# Mutations in a nanobody against a DUF3263 domain-containing protein

The target was a DUF3263 domain-containing protein from Actinomycetes, or possibly one domain of it.

Target sequence: MDALFNRWAPRDYLDIDAILASGRYTREQLLTIAAEHNPGFDRGMFAESLFYLRRIPDRDFTPYEVTTDAVAAMRLRFADWEQQLTN

Starting nanobody: EVQLVESGGGLVQPGGSLRLSCAASGFTFGNYFMSWVRQAPGKGLEWIGRISLREVPKYNPSLKSLVTISRDNSKNTLYLQMNSLRAEDTATYYCARMAVFGSPLGPTKMTHDYWGQGTTVTVSS

A model of the two together, with the target as the first chain:
Amino acid sequence: MDALFNRWAPRDYLDIDAILASGRYTREQLLTIAAEHNPGFDRGMFAESLFYLRRIPDRDFTPYEVTTDAVAAMRLRFADWEQQLTN
Amino acid sequence: EVQLVESGGGLVQPGGSLRLSCAASGFTFGNYFMSWVRQAPGKGLEWIGRISLREVPKYNPSLKSLVTISRDNSKNTLYLQMNSLRAEDTATYYCARMAVFGSPLGPTKMTHDYWGQGTTVTVSS
């Protein structure tokens, strides 16, 4: 099994998705926060992290007790965000 | 086991062009940023550029007009196209795998975790 060195783990996607679903922050507000914590922040690099969800298999979400349908819906939301950033 | 094997080096005349390849194995190639780095004789390492999972390259500004990085995930291969070569481009050229770390809302760190053995390019008349 290849060791994957990536920016986001499965839990990170779930956490960000939950934050957005709560309405506490918008996508742009989260990008602002990311930029404040990373002086070299690049929206293109953030889009790479959003894209990476495509490479995480459904089984990696099993420990978090989410349904396959919930994961599929989440994938569509992150794909939309990636598209918005890279248009 | 992770392996990176560069090829395509050799002797080339000034003004010439050369395409290097890096064959990757032992890991899921499409999940990694990949990098090209060179080392001229007696000099330190010089970063050439990288290419993302989305096939978006980023280059050392001093080399940007001379190089093109691409990848073919179906062949597990990274490429470096070099044009208008000069004697100062004489170097050993390395392919390297990158690891990208960080949290969604925090700092990002990128490192090179595996390197190939290199392929030598000599630019001489």

All structures and effects on binding described here were predicted by computation, and none was measured.

## Step 1: T108A

Thr108, in the binder's CDR3, formed hydrogen bonds with the target's Arg7 and Asn38. Its replacement by alanine scored above the starting design and became the baseline. Ala108 rested against target Met45. Elsewhere, binder Arg54 gained a hydrogen bond to target Thr86, and binder Leu105 exchanged target Ile33 for Phe46 while its backbone bonded to target Asn38. A smaller side chain may have let the loop settle more favorably.

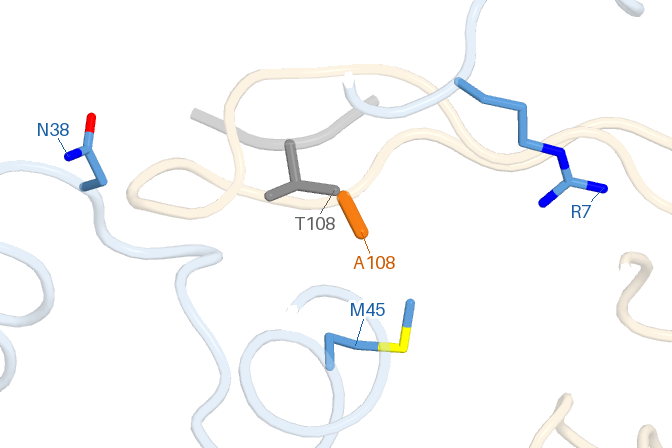
T108A, with the old side chain in gray, the new one in orange, and target Arg7, Asn38 and Met45 in blue. Each close-up shows one of several predicted models, with close polar atoms joined by dashes; only those that persist from model to model count as bonds in the text.

## Step 2: F101E

Glutamate replaced CDR3 Phe101, which lay against target Asn6. The variant scored above the baseline, and the mutation was carried forward. Glu101 found no lasting partner, but binder Ala99 now met target Phe5, and binder Val100 met target Met45. The benefit may therefore have come indirectly, through these neighbors.

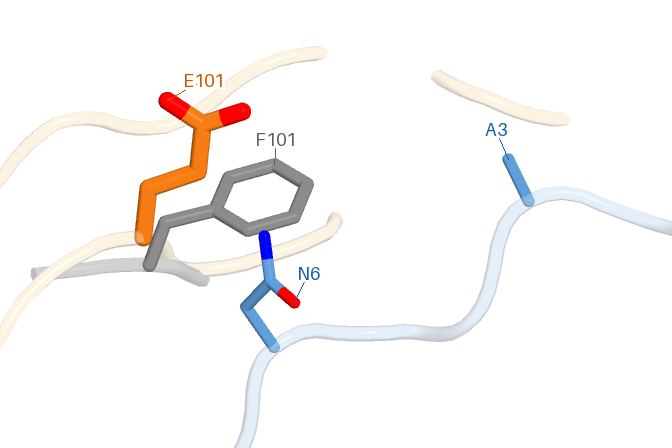
F101E beside target Ala3 and Asn6.

## Step 3: S52K

Ser52 of CDR2, which touched target Glu48 and hydrogen-bonded to it, was changed to lysine. This scored far below the baseline. Lysine still touched the glutamate but formed neither a hydrogen bond nor a salt bridge, and binder Arg54 lost contact with target Ala47. Despite its complementary charge, lysine was probably too long for a site that suited a short hydroxyl side chain.

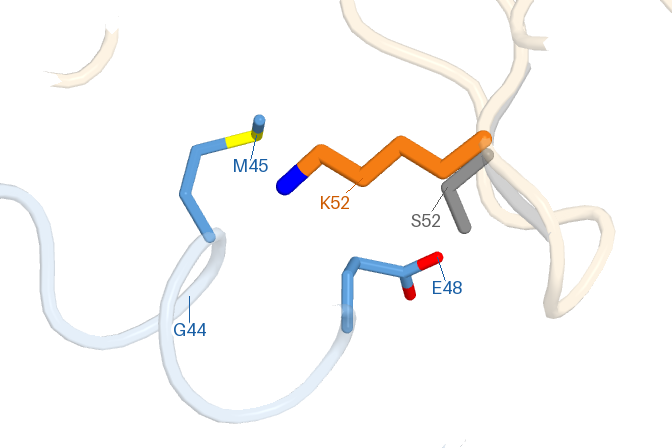
S52K with target Gly44, Met45 and Glu48.

## Step 4: R54K

Arg54 of CDR2 lay along target Ala47, Glu48 and Phe51. It also made a backbone hydrogen bond to that glutamate, a salt bridge to target Glu82 and a hydrogen bond to target Thr86. With lysine here, the design scored far below the baseline and could not be placed reliably on the target. Positive charge alone seemed insufficient, perhaps because arginine's flat guanidinium group can engage several partners at once.

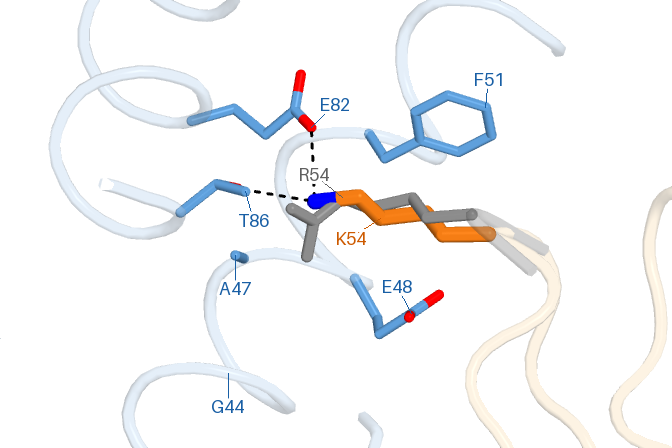
R54K among target Gly44, Ala47, Glu48, Phe51, Glu82 and Thr86.

## Step 5: P104I

Isoleucine took the place of CDR3 Pro104, which nestled among target Trp8, Asp12, Ile16, Phe46 and Ser49. The score fell far below the baseline. Ile104 kept most of these neighbors and reached target Tyr13, but lost target Phe46. The pocket probably favored proline's compact ring, its restraint of the backbone, or both.

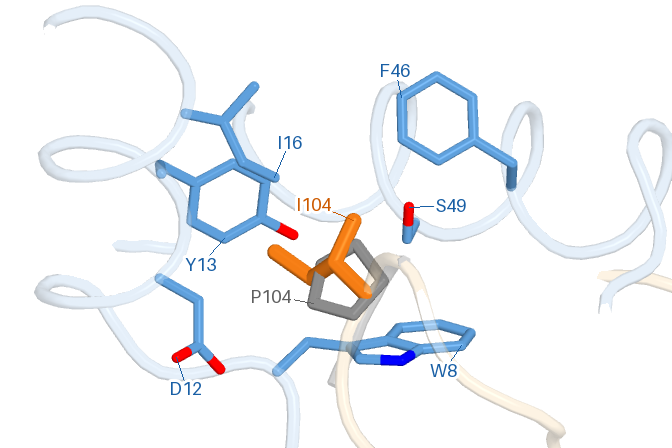
P104I with target Trp8, Asp12, Tyr13, Ile16, Phe46 and Ser49.

## Step 6: F33N

In CDR1, Phe33 pressed against target Met45 and Glu48. An asparagine at this position scored far below the baseline, and no dependable model of the complex emerged. A small polar amide presumably could not supply the broad nonpolar face that the ring had offered the methionine.

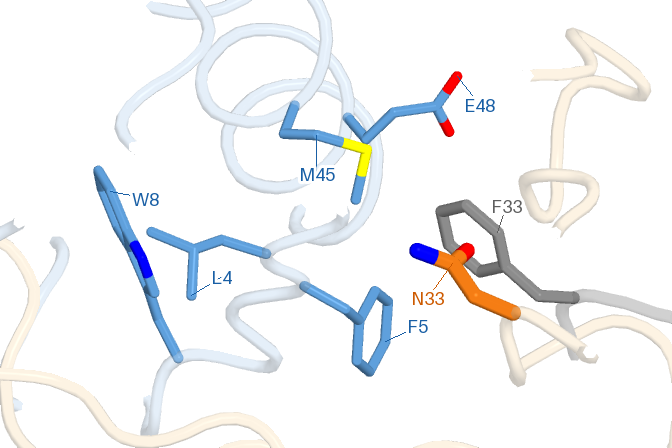
F33N near target Leu4, Phe5, Trp8, Met45 and Glu48.

## Step 7: P57T and P104L

Two binder prolines changed together. Pro57 of CDR2, without a stable target contact, became threonine, and Pro104, in the pocket lined by target Trp8, Ile16 and Phe46, became leucine. The pair scored far below the baseline. Thr57 remained unengaged, while Leu104 kept the pocket contacts and added target Tyr13. However, binder Ala99 lost target Phe5, and binder Leu105 lost target Leu30. The result with P104I makes leucine the likelier cause, although the two mutations were not separated.

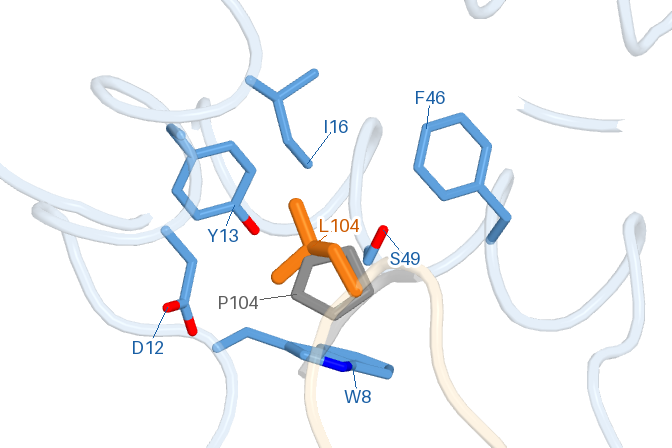
P104L with target Trp8, Asp12, Tyr13, Ile16, Phe46 and Ser49.

## Step 8: N31A and L105T

Alanine replaced CDR1 Asn31, which touched target Tyr52 and Arg55 and hydrogen-bonded to the latter. At the same time, threonine replaced CDR3 Leu105, which sat among target Ile16, Leu30, Ala34 and Phe46 with its backbone bonded to target Asn38. Together they scored far below the baseline, leaving the binding geometry uncertain. Loss of the amide's hydrogen bond, poorer filling of a hydrophobic patch, or both could have been responsible.

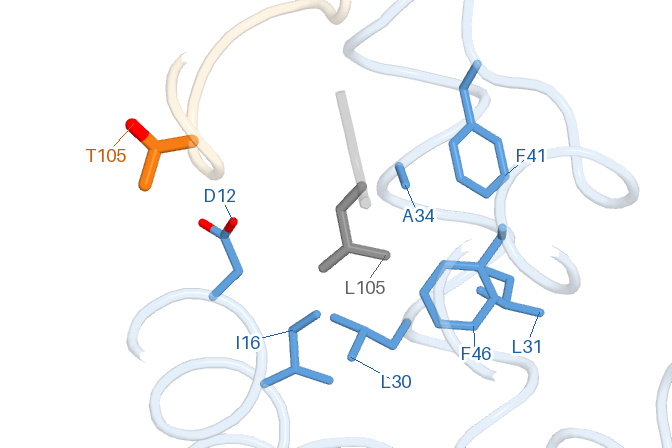
L105T, laid onto the earlier design's pose, with target Asp12, Ile16, Leu30, Leu31, Ala34, Phe41 and Phe46.

## Step 9: P107N

Pro107 of CDR3 leaned on target Asn38 and Gly40. The asparagine variant scored about level with the baseline and was not retained. Asn107 touched target Gly40 and hydrogen-bonded to the target backbone there and at Phe41, while binder Ala99 lost target Phe5. The new bonds may only have repaid the cost of stripping water from the amide.

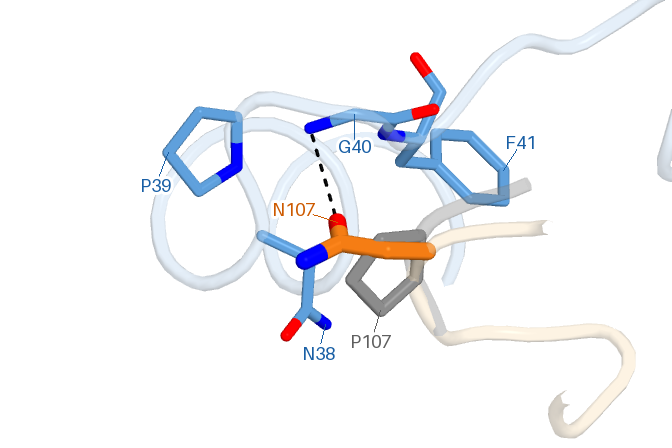
P107N beside target Asn38, Pro39, Gly40 and Phe41.

## Step 10: A108D

Binder Ala108, in contact with target Met45, was mutated to aspartate. The result scored below the baseline. Asp108 kept that contact and added a hydrogen bond to target Trp8, and binder Arg54 gained packing against target Thr86. As with threonine, a larger polar group here seemed to cost more than its hydrogen bonding returned.

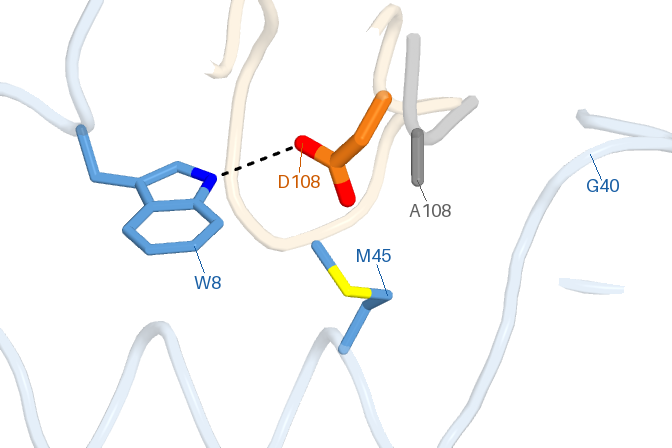
A108D with target Trp8, Gly40 and Met45.

## Step 11: Y32F

This mutation removed the hydroxyl from CDR1 Tyr32, a neighbor of target Phe5. The score was essentially unchanged, and tyrosine stayed. Phe32 had no persistent contact with the target, suggesting that both the hydroxyl and the original contact contributed little.

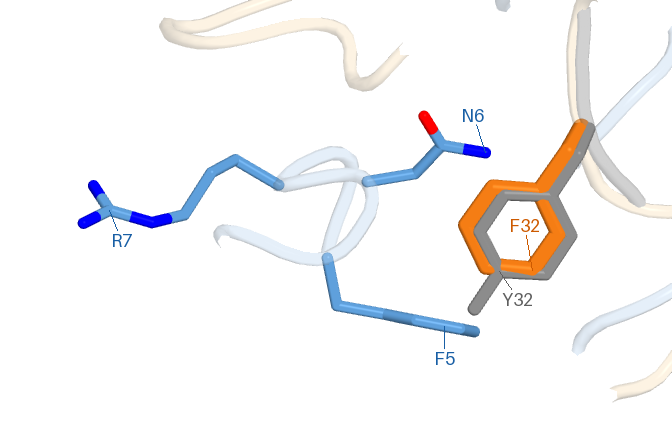
Y32F near target Phe5, Asn6 and Arg7.

## Step 12: V56N

Val56 of CDR2 only grazed target Glu48. Asparagine in its place scored on a par with the baseline and was not adopted. Its contact with the glutamate was equally faint, as might be expected of a tolerant position at the rim.

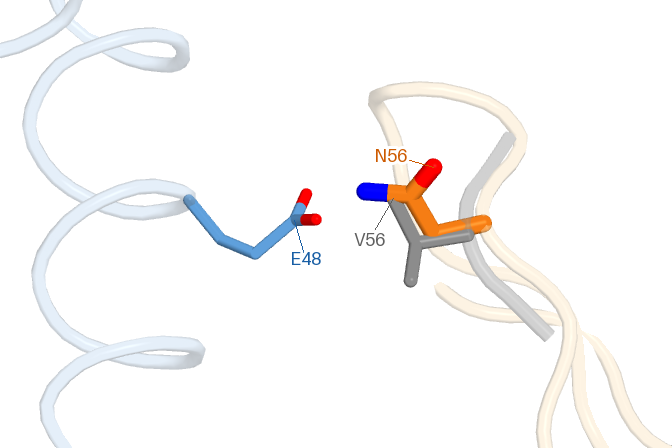
V56N beside target Glu48.

## Step 13: F33K

Lysine was substituted for binder Phe33, the ring against target Met45 and Glu48. The design scored far below the baseline, and its position on the target was unresolved. Any attraction to the glutamate apparently could not make up for the lost aromatic packing.

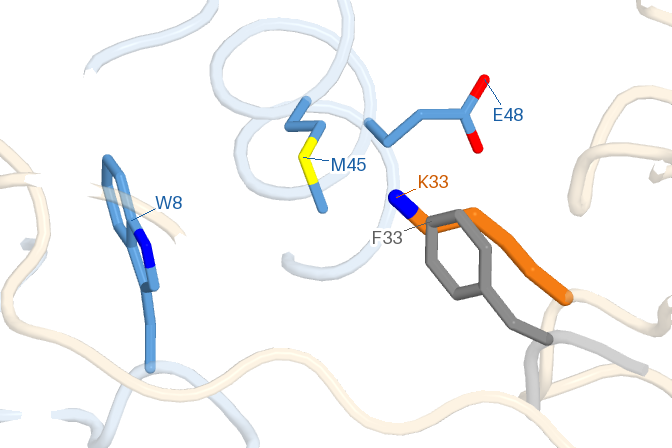
F33K with target Trp8, Met45 and Glu48.

## Step 14: F33W

The same phenylalanine, beside target Met45 and Glu48, was enlarged to tryptophan. This variant scored far below the baseline. Trp33 preserved both contacts and reached target Trp8, while binder Arg54 traded packing on target Ala47 for Thr86. The contacts alone did not explain so large a drop, though the three replacements together suggested a need for both phenylalanine's size and its nonpolar character.

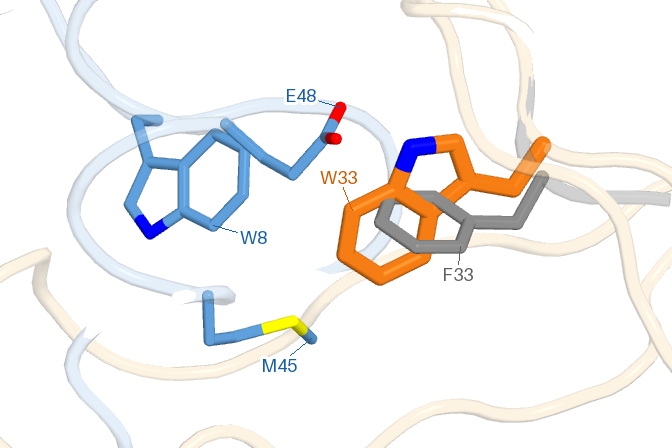
F33W against target Trp8, Met45 and Glu48.

## Step 15: P107E

Binder Pro107, next to target Asn38 and Gly40, became glutamate. Variant and baseline scored about the same, so proline remained. Glu107 held only the glycine contact, and binder Val100 lost target Met45. With asparagine also tolerated, the ring appeared dispensable here.

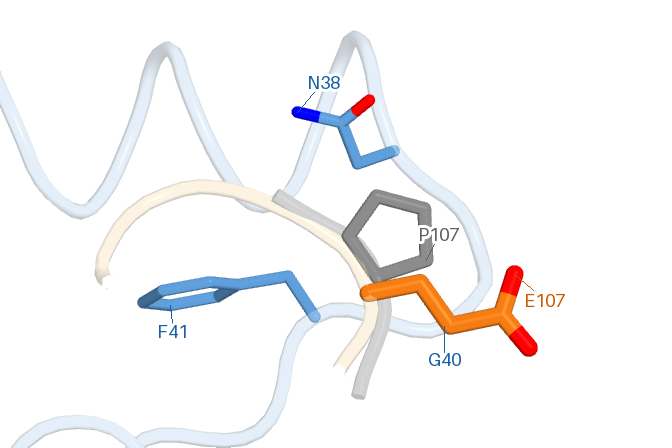
P107E near target Asn38, Gly40 and Phe41.

## Step 16: P104G

Glycine replaced binder Pro104 amid target Trp8, Asp12, Ile16, Phe46 and Ser49. It scored far below the baseline. Gly104 merely brushed the pocket, and the nanobody shifted: its Leu53, Ala99 and Val100 lost their packing against target Tyr52, Phe5 and Trp8, respectively. An emptied pocket and a looser loop were plausible causes, again pointing to proline's shape and rigidity.

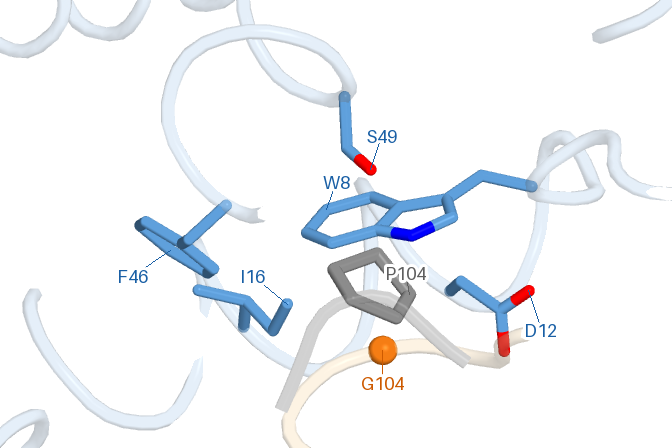
P104G with target Trp8, Asp12, Ile16, Phe46 and Ser49.

## Step 17: A108G

Changing binder Ala108 to glycine removed the methyl group beside target Met45. The score stayed close to the baseline, and alanine was kept. Gly108 scarcely reached the methionine, and binder Arg54 moved its packing from target Ala47 to Thr86. Alanine's earlier advantage thus probably came from removing threonine's bulk or polarity more than from the methionine contact.

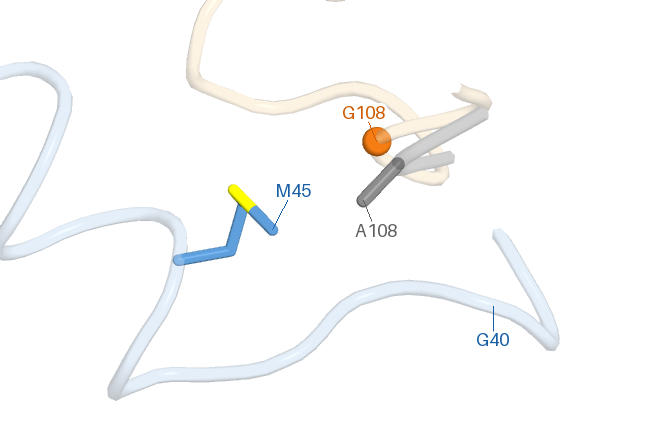
A108G beside target Gly40 and Met45.

## Step 18: V56I and S103R

Isoleucine replaced CDR2 Val56, which skimmed target Glu48, and arginine replaced CDR3 Ser103, which lightly touched target Trp8 and Asp12. The combination scored above the baseline, and both mutations were kept. Ile56 stayed at the margin, whereas Arg103 formed a salt bridge with target Asp12. That charge pair was the likelier source of the gain, but neither mutation was tested alone.

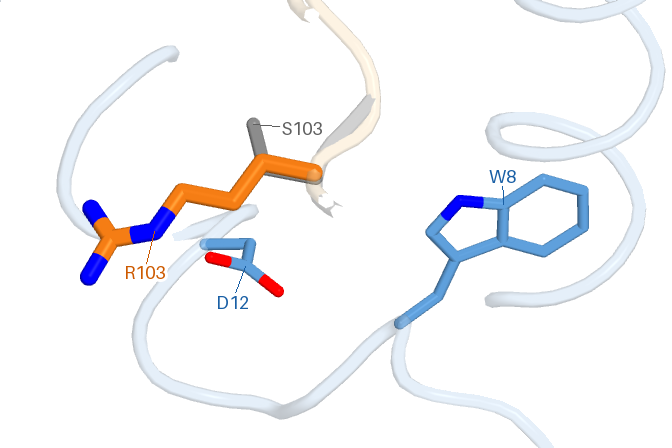
S103R with target Trp8 and Asp12.

## The design with V56I, F101E, S103R and T108A

The best design of the series carried these four mutations. It scored far above the starting nanobody, and its interface was predicted with confidence.

Final sequence: EVQLVESGGGLVQPGGSLRLSCAASGFTFGNYFMSWVRQAPGKGLEWIGRISLREIPKYNPSLKSLVTISRDNSKNTLYLQMNSLRAEDTATYYCARMAVEGRPLGPAKMTHDYWGQGTTVTVSS

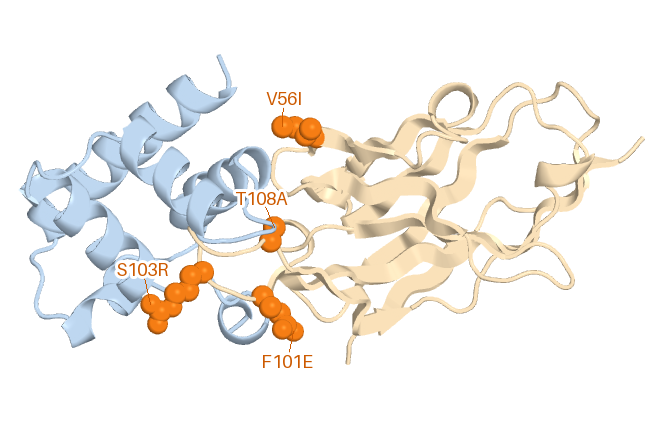
The whole final complex, with the target in pale blue, the binder in pale orange and the side chains that differ from the start as orange spheres.

## What the predictions favored

Around target Met45 and Glu48, the predictions favored three binder side chains: a phenyl ring at 33, a small hydrogen-bonding serine at 52, and an arginine at 54 reaching target Glu82 and Thr86. In CDR3, they favored proline at 104, fitted among target Trp8, Ile16 and Phe46. Binder Leu105 on the hydrophobic patch and binder Asn31 beside target Arg55 also seemed worth preserving, although they were changed only together.

Predicted binding was better with alanine or glycine at binder position 108, with glutamate in place of phenylalanine at 101, and probably with arginine at 103 opposite target Asp12. Binder positions 32, 56 and 107 tolerated the replacements tried.

The changes to avoid in the binder, according to the predictions, were threonine or aspartate at 108, lysine at 52 or 54, and larger, smaller or polar substitutes at 33, along with bulkier or more flexible residues at 104. At these closely fitted sites, shape appeared to matter more than an added contact or a matching charge.